Designing a minibinder against cytochrome c oxidase copper chaperone

The target is cytochrome c oxidase copper chaperone from Apteryx.

Target sequence: MSTVAAASCDSQGAEEPRAEKKPLKPCCACPETKKARDACIIEKGEENCGHLIEAHKECMRALGFKI

Starting binder sequence: SAEMMKTPDWKRLMRLAEELFKRVGDEEALREVQAETSPDMYLFYLIIHLNEVDKKTDDPEIKRIIKESRELVRKFFKPLNQ

Backbone model:
Amino acid sequence: MSTVAAASCDSQGAEEPRAEKKPLKPCCACPETKKARDACIIEKGEENCGHLIEAHKECMRALGFKI
Amino acid sequence: SAEMMKTPDWKRLMRLAEELFKRVGDEEALREVQAETSPDMYLFYLIIHLNEVDKKTDDPEIKRIIKESRELVRKFFKPLNQ
Repeated sequence: MSTVAAASCDSQGAEEPRAEKKPLKPCCACPETKKARDACIIEKGEENCGHLIEAHKECMRALGFKI
Repeated sequence: SAEMMKTPDWKRLMRLAEELFKRVGDEEALREVQAETSPDMYLFYLIIHLNEVDKKTDDPEIKRIIKESRELVRKFFKPLNQ
């Protein structure tokens, strides 16, 4: 389930990394951990979702985002 | 969306974030969030930094800023319909 804040993200996940630094749009990266994080924030508030925030952060770090 | 970034709540969130990172002295985090013009990316970085700072501090002023920031962040994640 996407939040309204993520509605501007196109589903263009077909763009593959080749030799460039930015192969993925961050709003579309790691969609499973993003969905889990967003759902938790909506239902419980961010202060109760640290484990999901951490999981999404780690997934994004694996893709090369500086966090 | 660009409409969200014009709201008073969004502007207040930006000011709270700036104050937070200046108080903790994390110039890199301040630059990262200030460079973002996309609300999705702004929230992504901000949420991570709020969580990390909250773990590392017992300063009541910083805790207050984090709490206020989190209340605003949640408003931008709530669905519009019921």

All structures and binding outcomes here are computed predictions, with no laboratory measurement behind them.

Trial 1. Problem: What does K55G, in the binder's helix 4, do to the starting design? Solution: It is predicted to weaken binding. Lys55 has no steady contact with the target, yet the glycine variant cannot be placed reliably. Glycine's flexibility may loosen the helix. The start remains the working design until a swap improves on it.

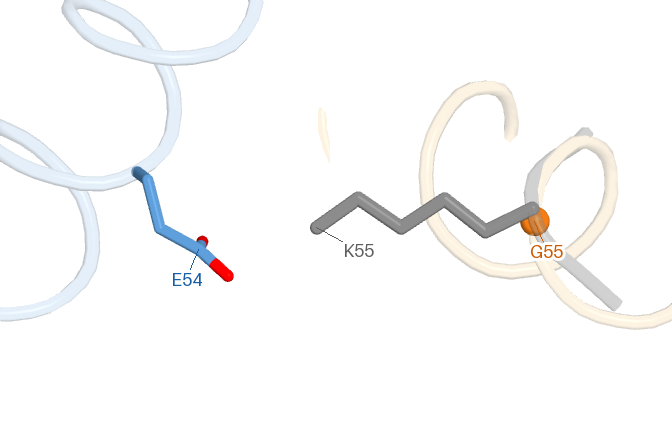
K55G near target Glu54, with the old side chain in gray, the new residue in orange and the target's residues in blue. Here and below, any dashes link polar atoms that lie close in one sampled model; the text counts only contacts that most of the models share.

Trial 2. Problem: How does I47K, also in helix 4, compare? Solution: The variant is predicted to bind far worse. Binder Ile47 rests against target Glu46 and Ile53, and with lysine no dependable pose emerges. Although Glu46 offers an opposite charge, burying a charged group beside Ile53 probably costs more than it returns.

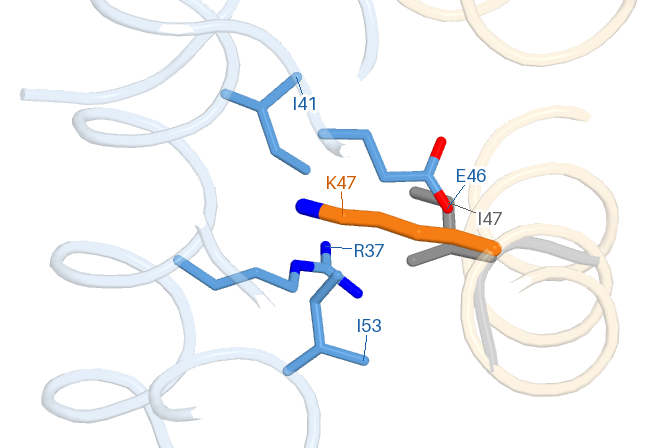
I47K among target Arg37, Ile41, Glu46 and Ile53.

Trial 3. Problem: What follows when F44Y adds a hydroxyl to a ring on helix 4? Solution: The swap is computed to be highly unfavorable. Binder Phe44 nestles among target His56, Met60 and Ile67, whereas the tyrosine variant has no convincing placement. This largely nonpolar patch may lack room or a hydrogen-bond partner for the hydroxyl.

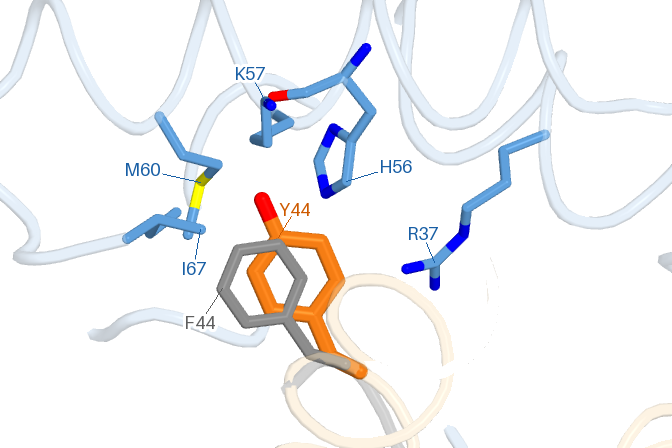
F44Y with target Arg37, His56, Lys57, Met60 and Ile67.

Trial 4. Problem: How does F77T, in helix 5, fare? Solution: It is predicted to be strongly deleterious. The binder's Phe77 covers target Asp38, Ile41 and Ile42, and the pose becomes uncertain without it. Small, polar threonine presumably cannot span the two isoleucines.

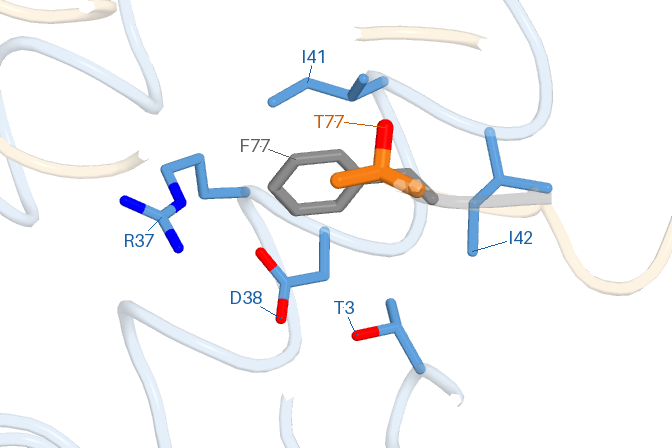
F77T beside target Arg37, Asp38, Ile41 and Ile42.

Trial 5. Problem: What is the effect of R70N in helix 5? Solution: Weaker binding is predicted. Binder Arg70 lies along target Glu46 and Glu47 and forms a salt bridge with Glu46. Asparagine has neither the reach nor the charge, which may be why the variant finds no reliable pose.

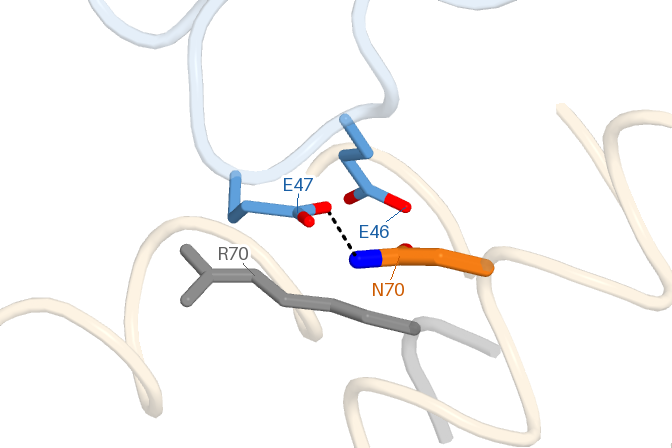
R70N with target Glu46 and Glu47.

Trial 6. Problem: What happens when Y45W enlarges an aromatic side chain on helix 4? Solution: The variant is inferior by the score. Binder Tyr45 only grazes target Lys66 and Ile67, and tryptophan leaves the binding mode unresolved. A bulkier ring may fit poorly against the end of the target chain.

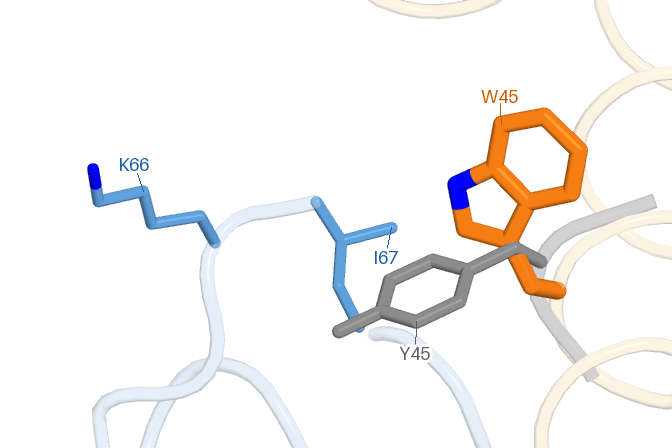
Y45W near target Lys66 and Ile67.

Trial 7. Problem: What comes of lengthening an amide on helix 4 with N51Q? Solution: The swap is predicted to strengthen binding greatly. Asn51 only brushes target Gly50 and Ile53. Gln51 packs against both and against Glu46, hydrogen-bonding to that glutamate's backbone and side chain. Binder Ile47 also gains contact with target Arg37. One extra methylene apparently brings the amide within reach of its partners. N51Q enters the working design.

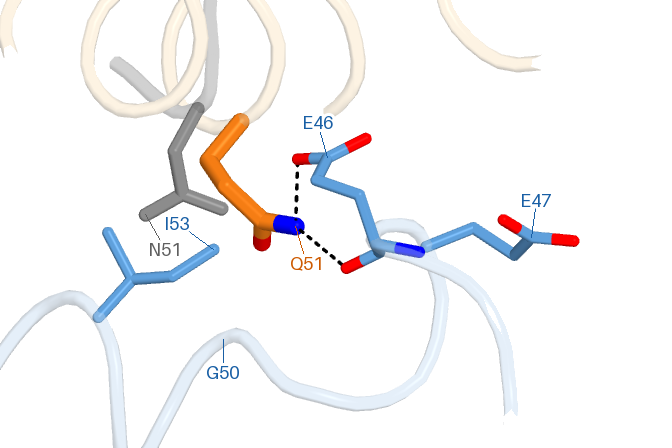
N51Q with target Glu46, Glu47, Gly50 and Ile53.

Trial 8. Problem: How does V73I, in helix 5, affect the working design? Solution: It is computed to be unfavorable. Neither side chain steadily touches the target, but binder Gln51 loses its packing with target Glu46 and Ile53, and binder Ile47 parts from target Arg37. The added bulk may shift how the binder's helices sit together.

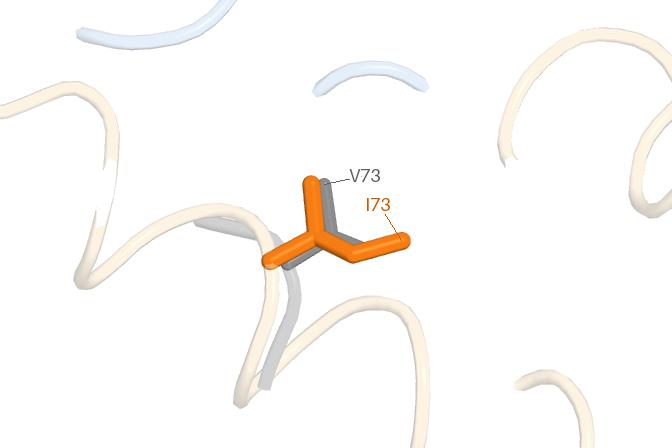
V73I, with no target residue close enough to be drawn.

Trial 9. Problem: What does removing a charge from helix 4 with D40Q do? Solution: Predicted binding weakens sharply. Binder Asp40 touches target Cys27 and forms a salt bridge with Lys34, while the glutamine variant yields no trustworthy pose. A neutral amide cannot replace that ion pair, a likely cause of the drop.

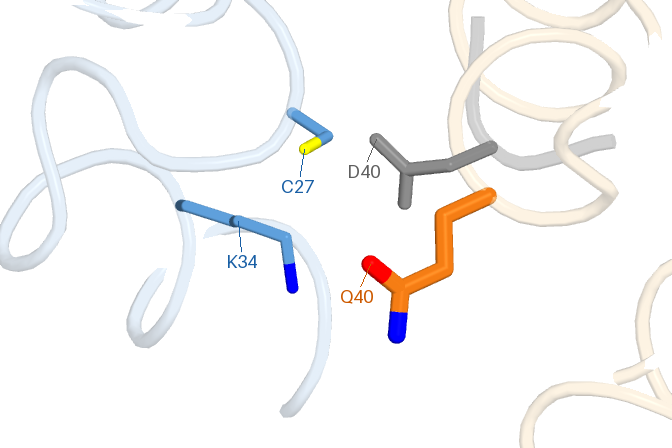
D40Q beside target Cys27 and Lys34.

Trial 10. Problem: How does F44N, trading a ring for a small amide, turn out? Solution: It is far inferior by the score. Asn44 hydrogen-bonds to target Arg37 and His56 but gives up the ring's packing with His56, Lys57, Met60 and Ile67. Binder Ile48 picks up target Ile67, while binder Gln51 loses its hold on target Glu46. Taken with F44Y, this suggests that the site prefers a wholly nonpolar ring.

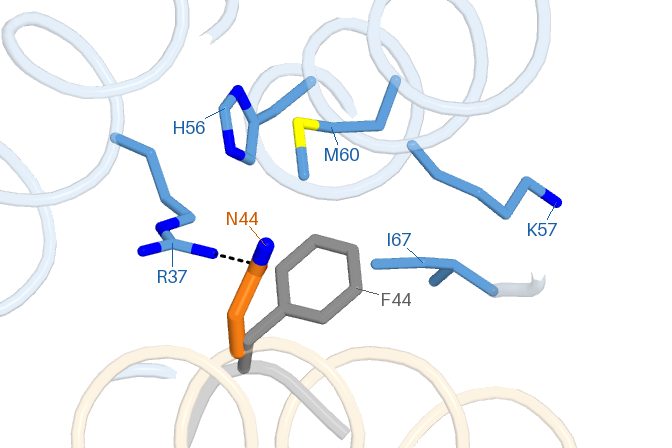
F44N among target Arg37, His56, Lys57, Met60 and Ile67.

Trial 11. Problem: What results from Y45R in helix 4? Solution: The variant is predicted to bind far better. In the working design Tyr45 leans on target Ile67; arginine instead hydrogen-bonds to the backbone of target Lys66. Binder Ile47 loses contact with target Arg37. A long, flexible donor seems to suit this terminal loop better than either tyrosine or tryptophan. Y45R is carried forward with N51Q.

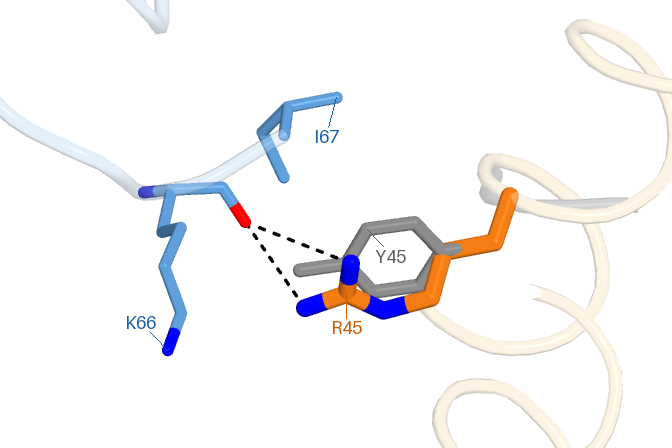
Y45R near target Lys66 and Ile67.

Trial 12. Problem: How does V73I behave with binder Arg45 in place? Solution: Again it is predicted to be deleterious. Position 73 still has no steady target contact. Binder Asp40 gains a salt bridge to target Arg37, but binder Gln51 once more stops packing against target Glu46 and Ile53. The repeated loss supports an indirect effect on the interface.

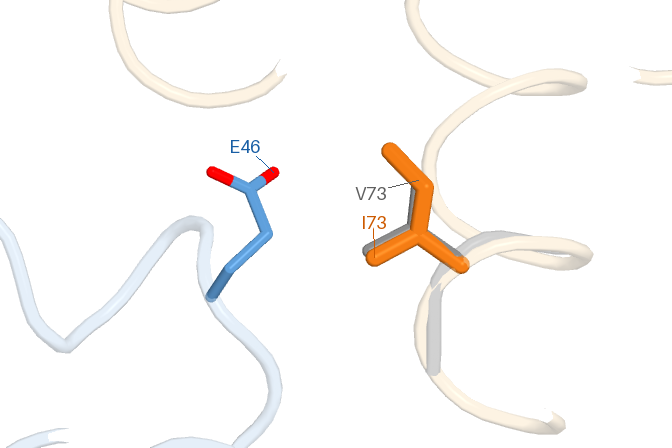
V73I with target Glu46.

Trial 13. Problem: What does F77L, exchanging one hydrophobic residue for another, do? Solution: It is predicted to weaken binding greatly. Phe77 now contacts target Asp38 and Ile41; leucine touches both plus Ile42, and binder Arg74 adds packing against the same isoleucines. However, binder Gln51 loses its hydrogen bonds and packing with target Glu46. The ring may seat the whole binder in a way that leucine and threonine cannot.

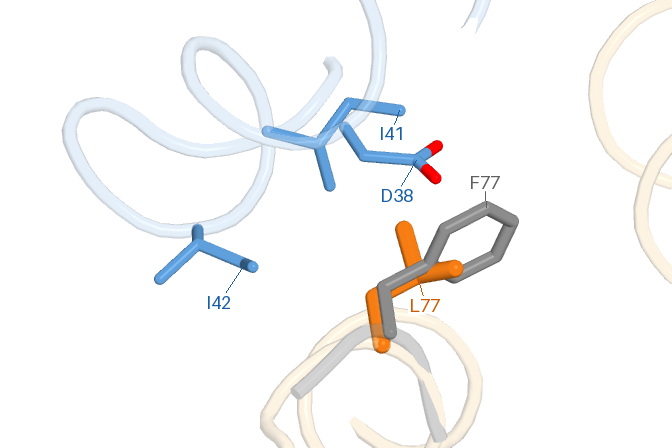
F77L beside target Asp38, Ile41 and Ile42.

Trial 14. Problem: How does I47M, which puts an unbranched chain on helix 4, compare? Solution: It is predicted to be about neutral. Methionine keeps isoleucine's contacts with target Glu46 and Ile53 and adds Arg37 and Ile41. The cost of ordering a flexible chain may cancel the extra packing. The working design retains Ile47.

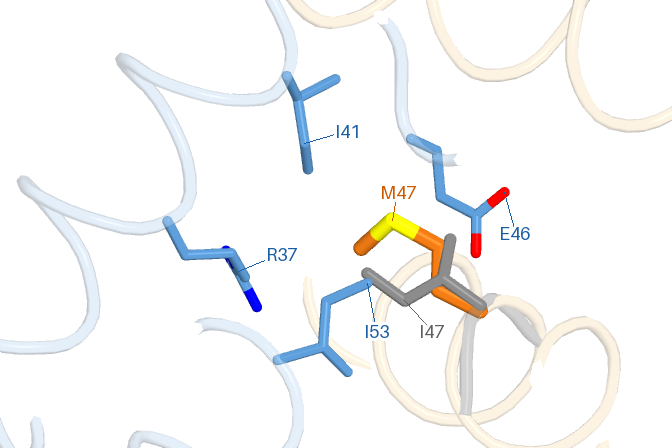
I47M among target Arg37, Ile41, Glu46 and Ile53.

Trial 15. Problem: What is the outcome of R74F in helix 5? Solution: The swap is computed to be very unfavorable. Arg74 hydrogen-bonds to the backbone of target Ile42 and Glu43 and lies against Gly45. Phenylalanine only packs with Ile42. Binder Phe44 gains target Arg37, and binder Gln51 loses target Ile53. The carbonyls at the end of this target helix probably need a donor, which the ring lacks.

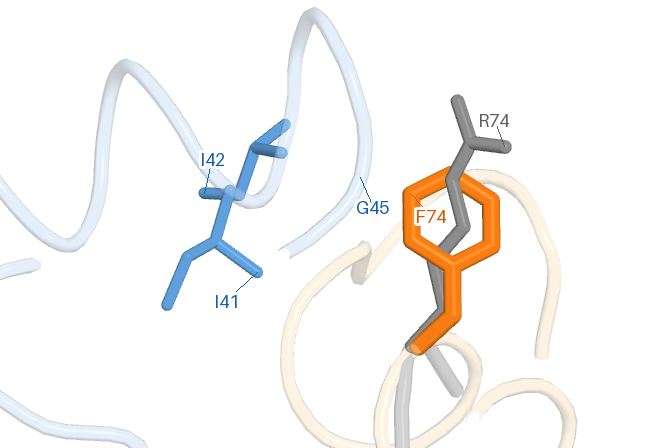
R74F with target Ile41, Ile42 and Gly45.

Trial 16. Problem: What happens with M41V in helix 4? Solution: Much worse binding is predicted. Binder Met41 reaches target Pro26 and Met60, and the valine variant cannot be positioned with any certainty. Valine is likely too short to bridge them, and its branched shape is also less suited to a helix.

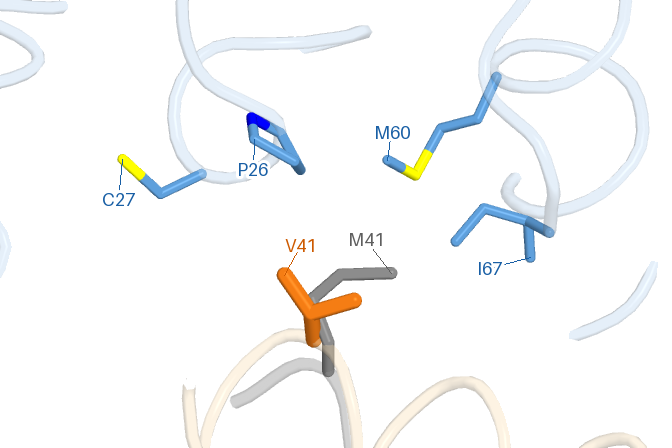
M41V near target Pro26, Cys27, Met60 and Ile67.

Trial 17. Problem: How does L50Y, in helix 4, fare? Solution: By the score it is far inferior. Both side chains merely skim target Glu46. Binder Asp40 and Phe44 gain contacts with target Arg37, but binder Gln51 loses its packing and side-chain hydrogen bond with Glu46. The larger ring may disturb its neighbor's fit.

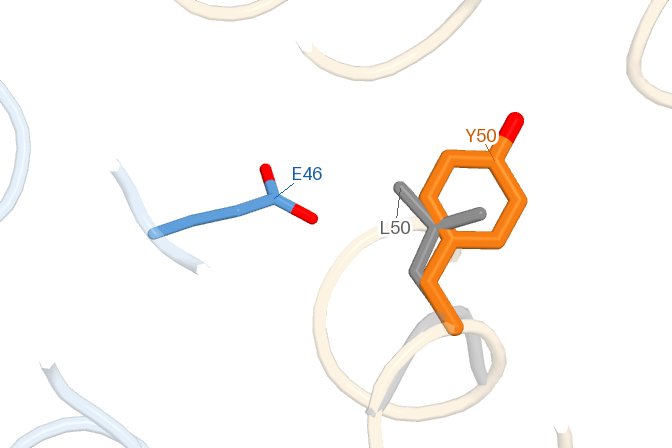
L50Y beside target Glu46.

Trial 18. Problem: What does P79E, late in helix 5, do? Solution: It is predicted to be beneficial. Neither residue holds a steady target contact here, but binder Phe77 gains packing with target Arg37, and binder Asn81 now touches and hydrogen-bonds to target Asp38. Removing proline may let the helix run more regularly and bring these residues into place. P79E joins the working design.

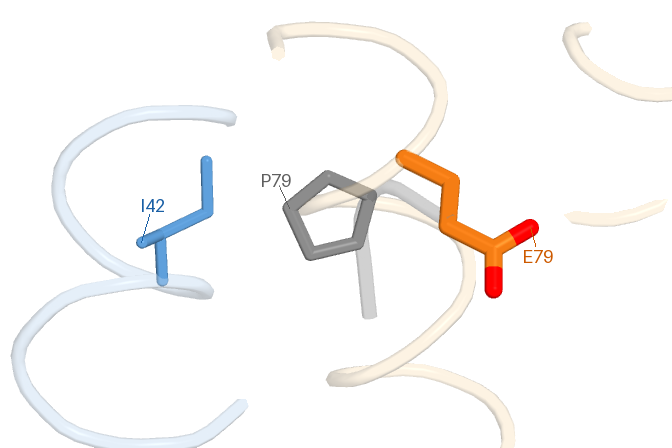
P79E near target Ile42.

The best design overall carries N51Q, Y45R and P79E and is predicted to bind far better than the start, with a confidently modelled interface.

Final binder sequence: SAEMMKTPDWKRLMRLAEELFKRVGDEEALREVQAETSPDMYLFRLIIHLQEVDKKTDDPEIKRIIKESRELVRKFFKELNQ

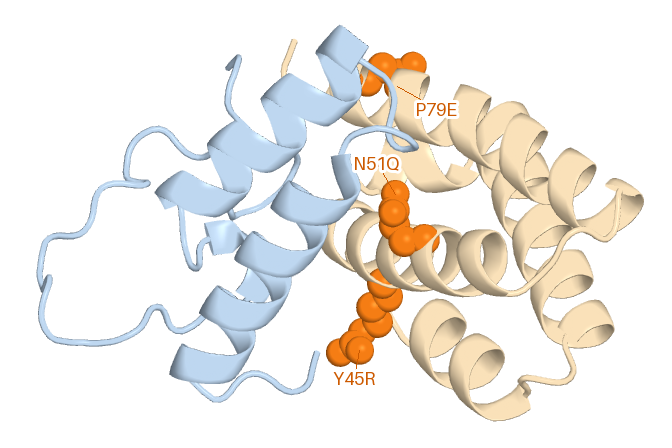
The whole final complex, with the target in pale blue, the binder in pale orange and the side chains that differ from the start as orange spheres.

For this target, the predictions favor hydrophobic anchors on binder helices 4 and 5. These are a long Met41 against target Pro26 and Met60, Phe44 in the patch around target His56, Met60 and Ile67, isoleucine or methionine at 47 against target Ile53, and Phe77 over target Asp38 and Ile41.

Around those anchors, they favor polar side chains of suitable reach and charge. Binder Asp40 pairs with target Lys34, and binder Gln51 and Arg70 both engage target Glu46. Binder Arg45 donates to the target backbone at Lys66, as binder Arg74 does at Ile42 and Glu43. At binder position 79, glutamate is preferred to proline, apparently through its neighbors.

The predictions argue against making the anchors smaller or polar, removing the charges at binder positions 40, 70 and 74, placing glycine at 55, or adding bulk with tryptophan at 45, tyrosine at 50 or isoleucine at 73. Extra contacts alone are a poor guide: several variants gain some while loosening Gln51's fit against the target, and each of those is predicted to bind worse.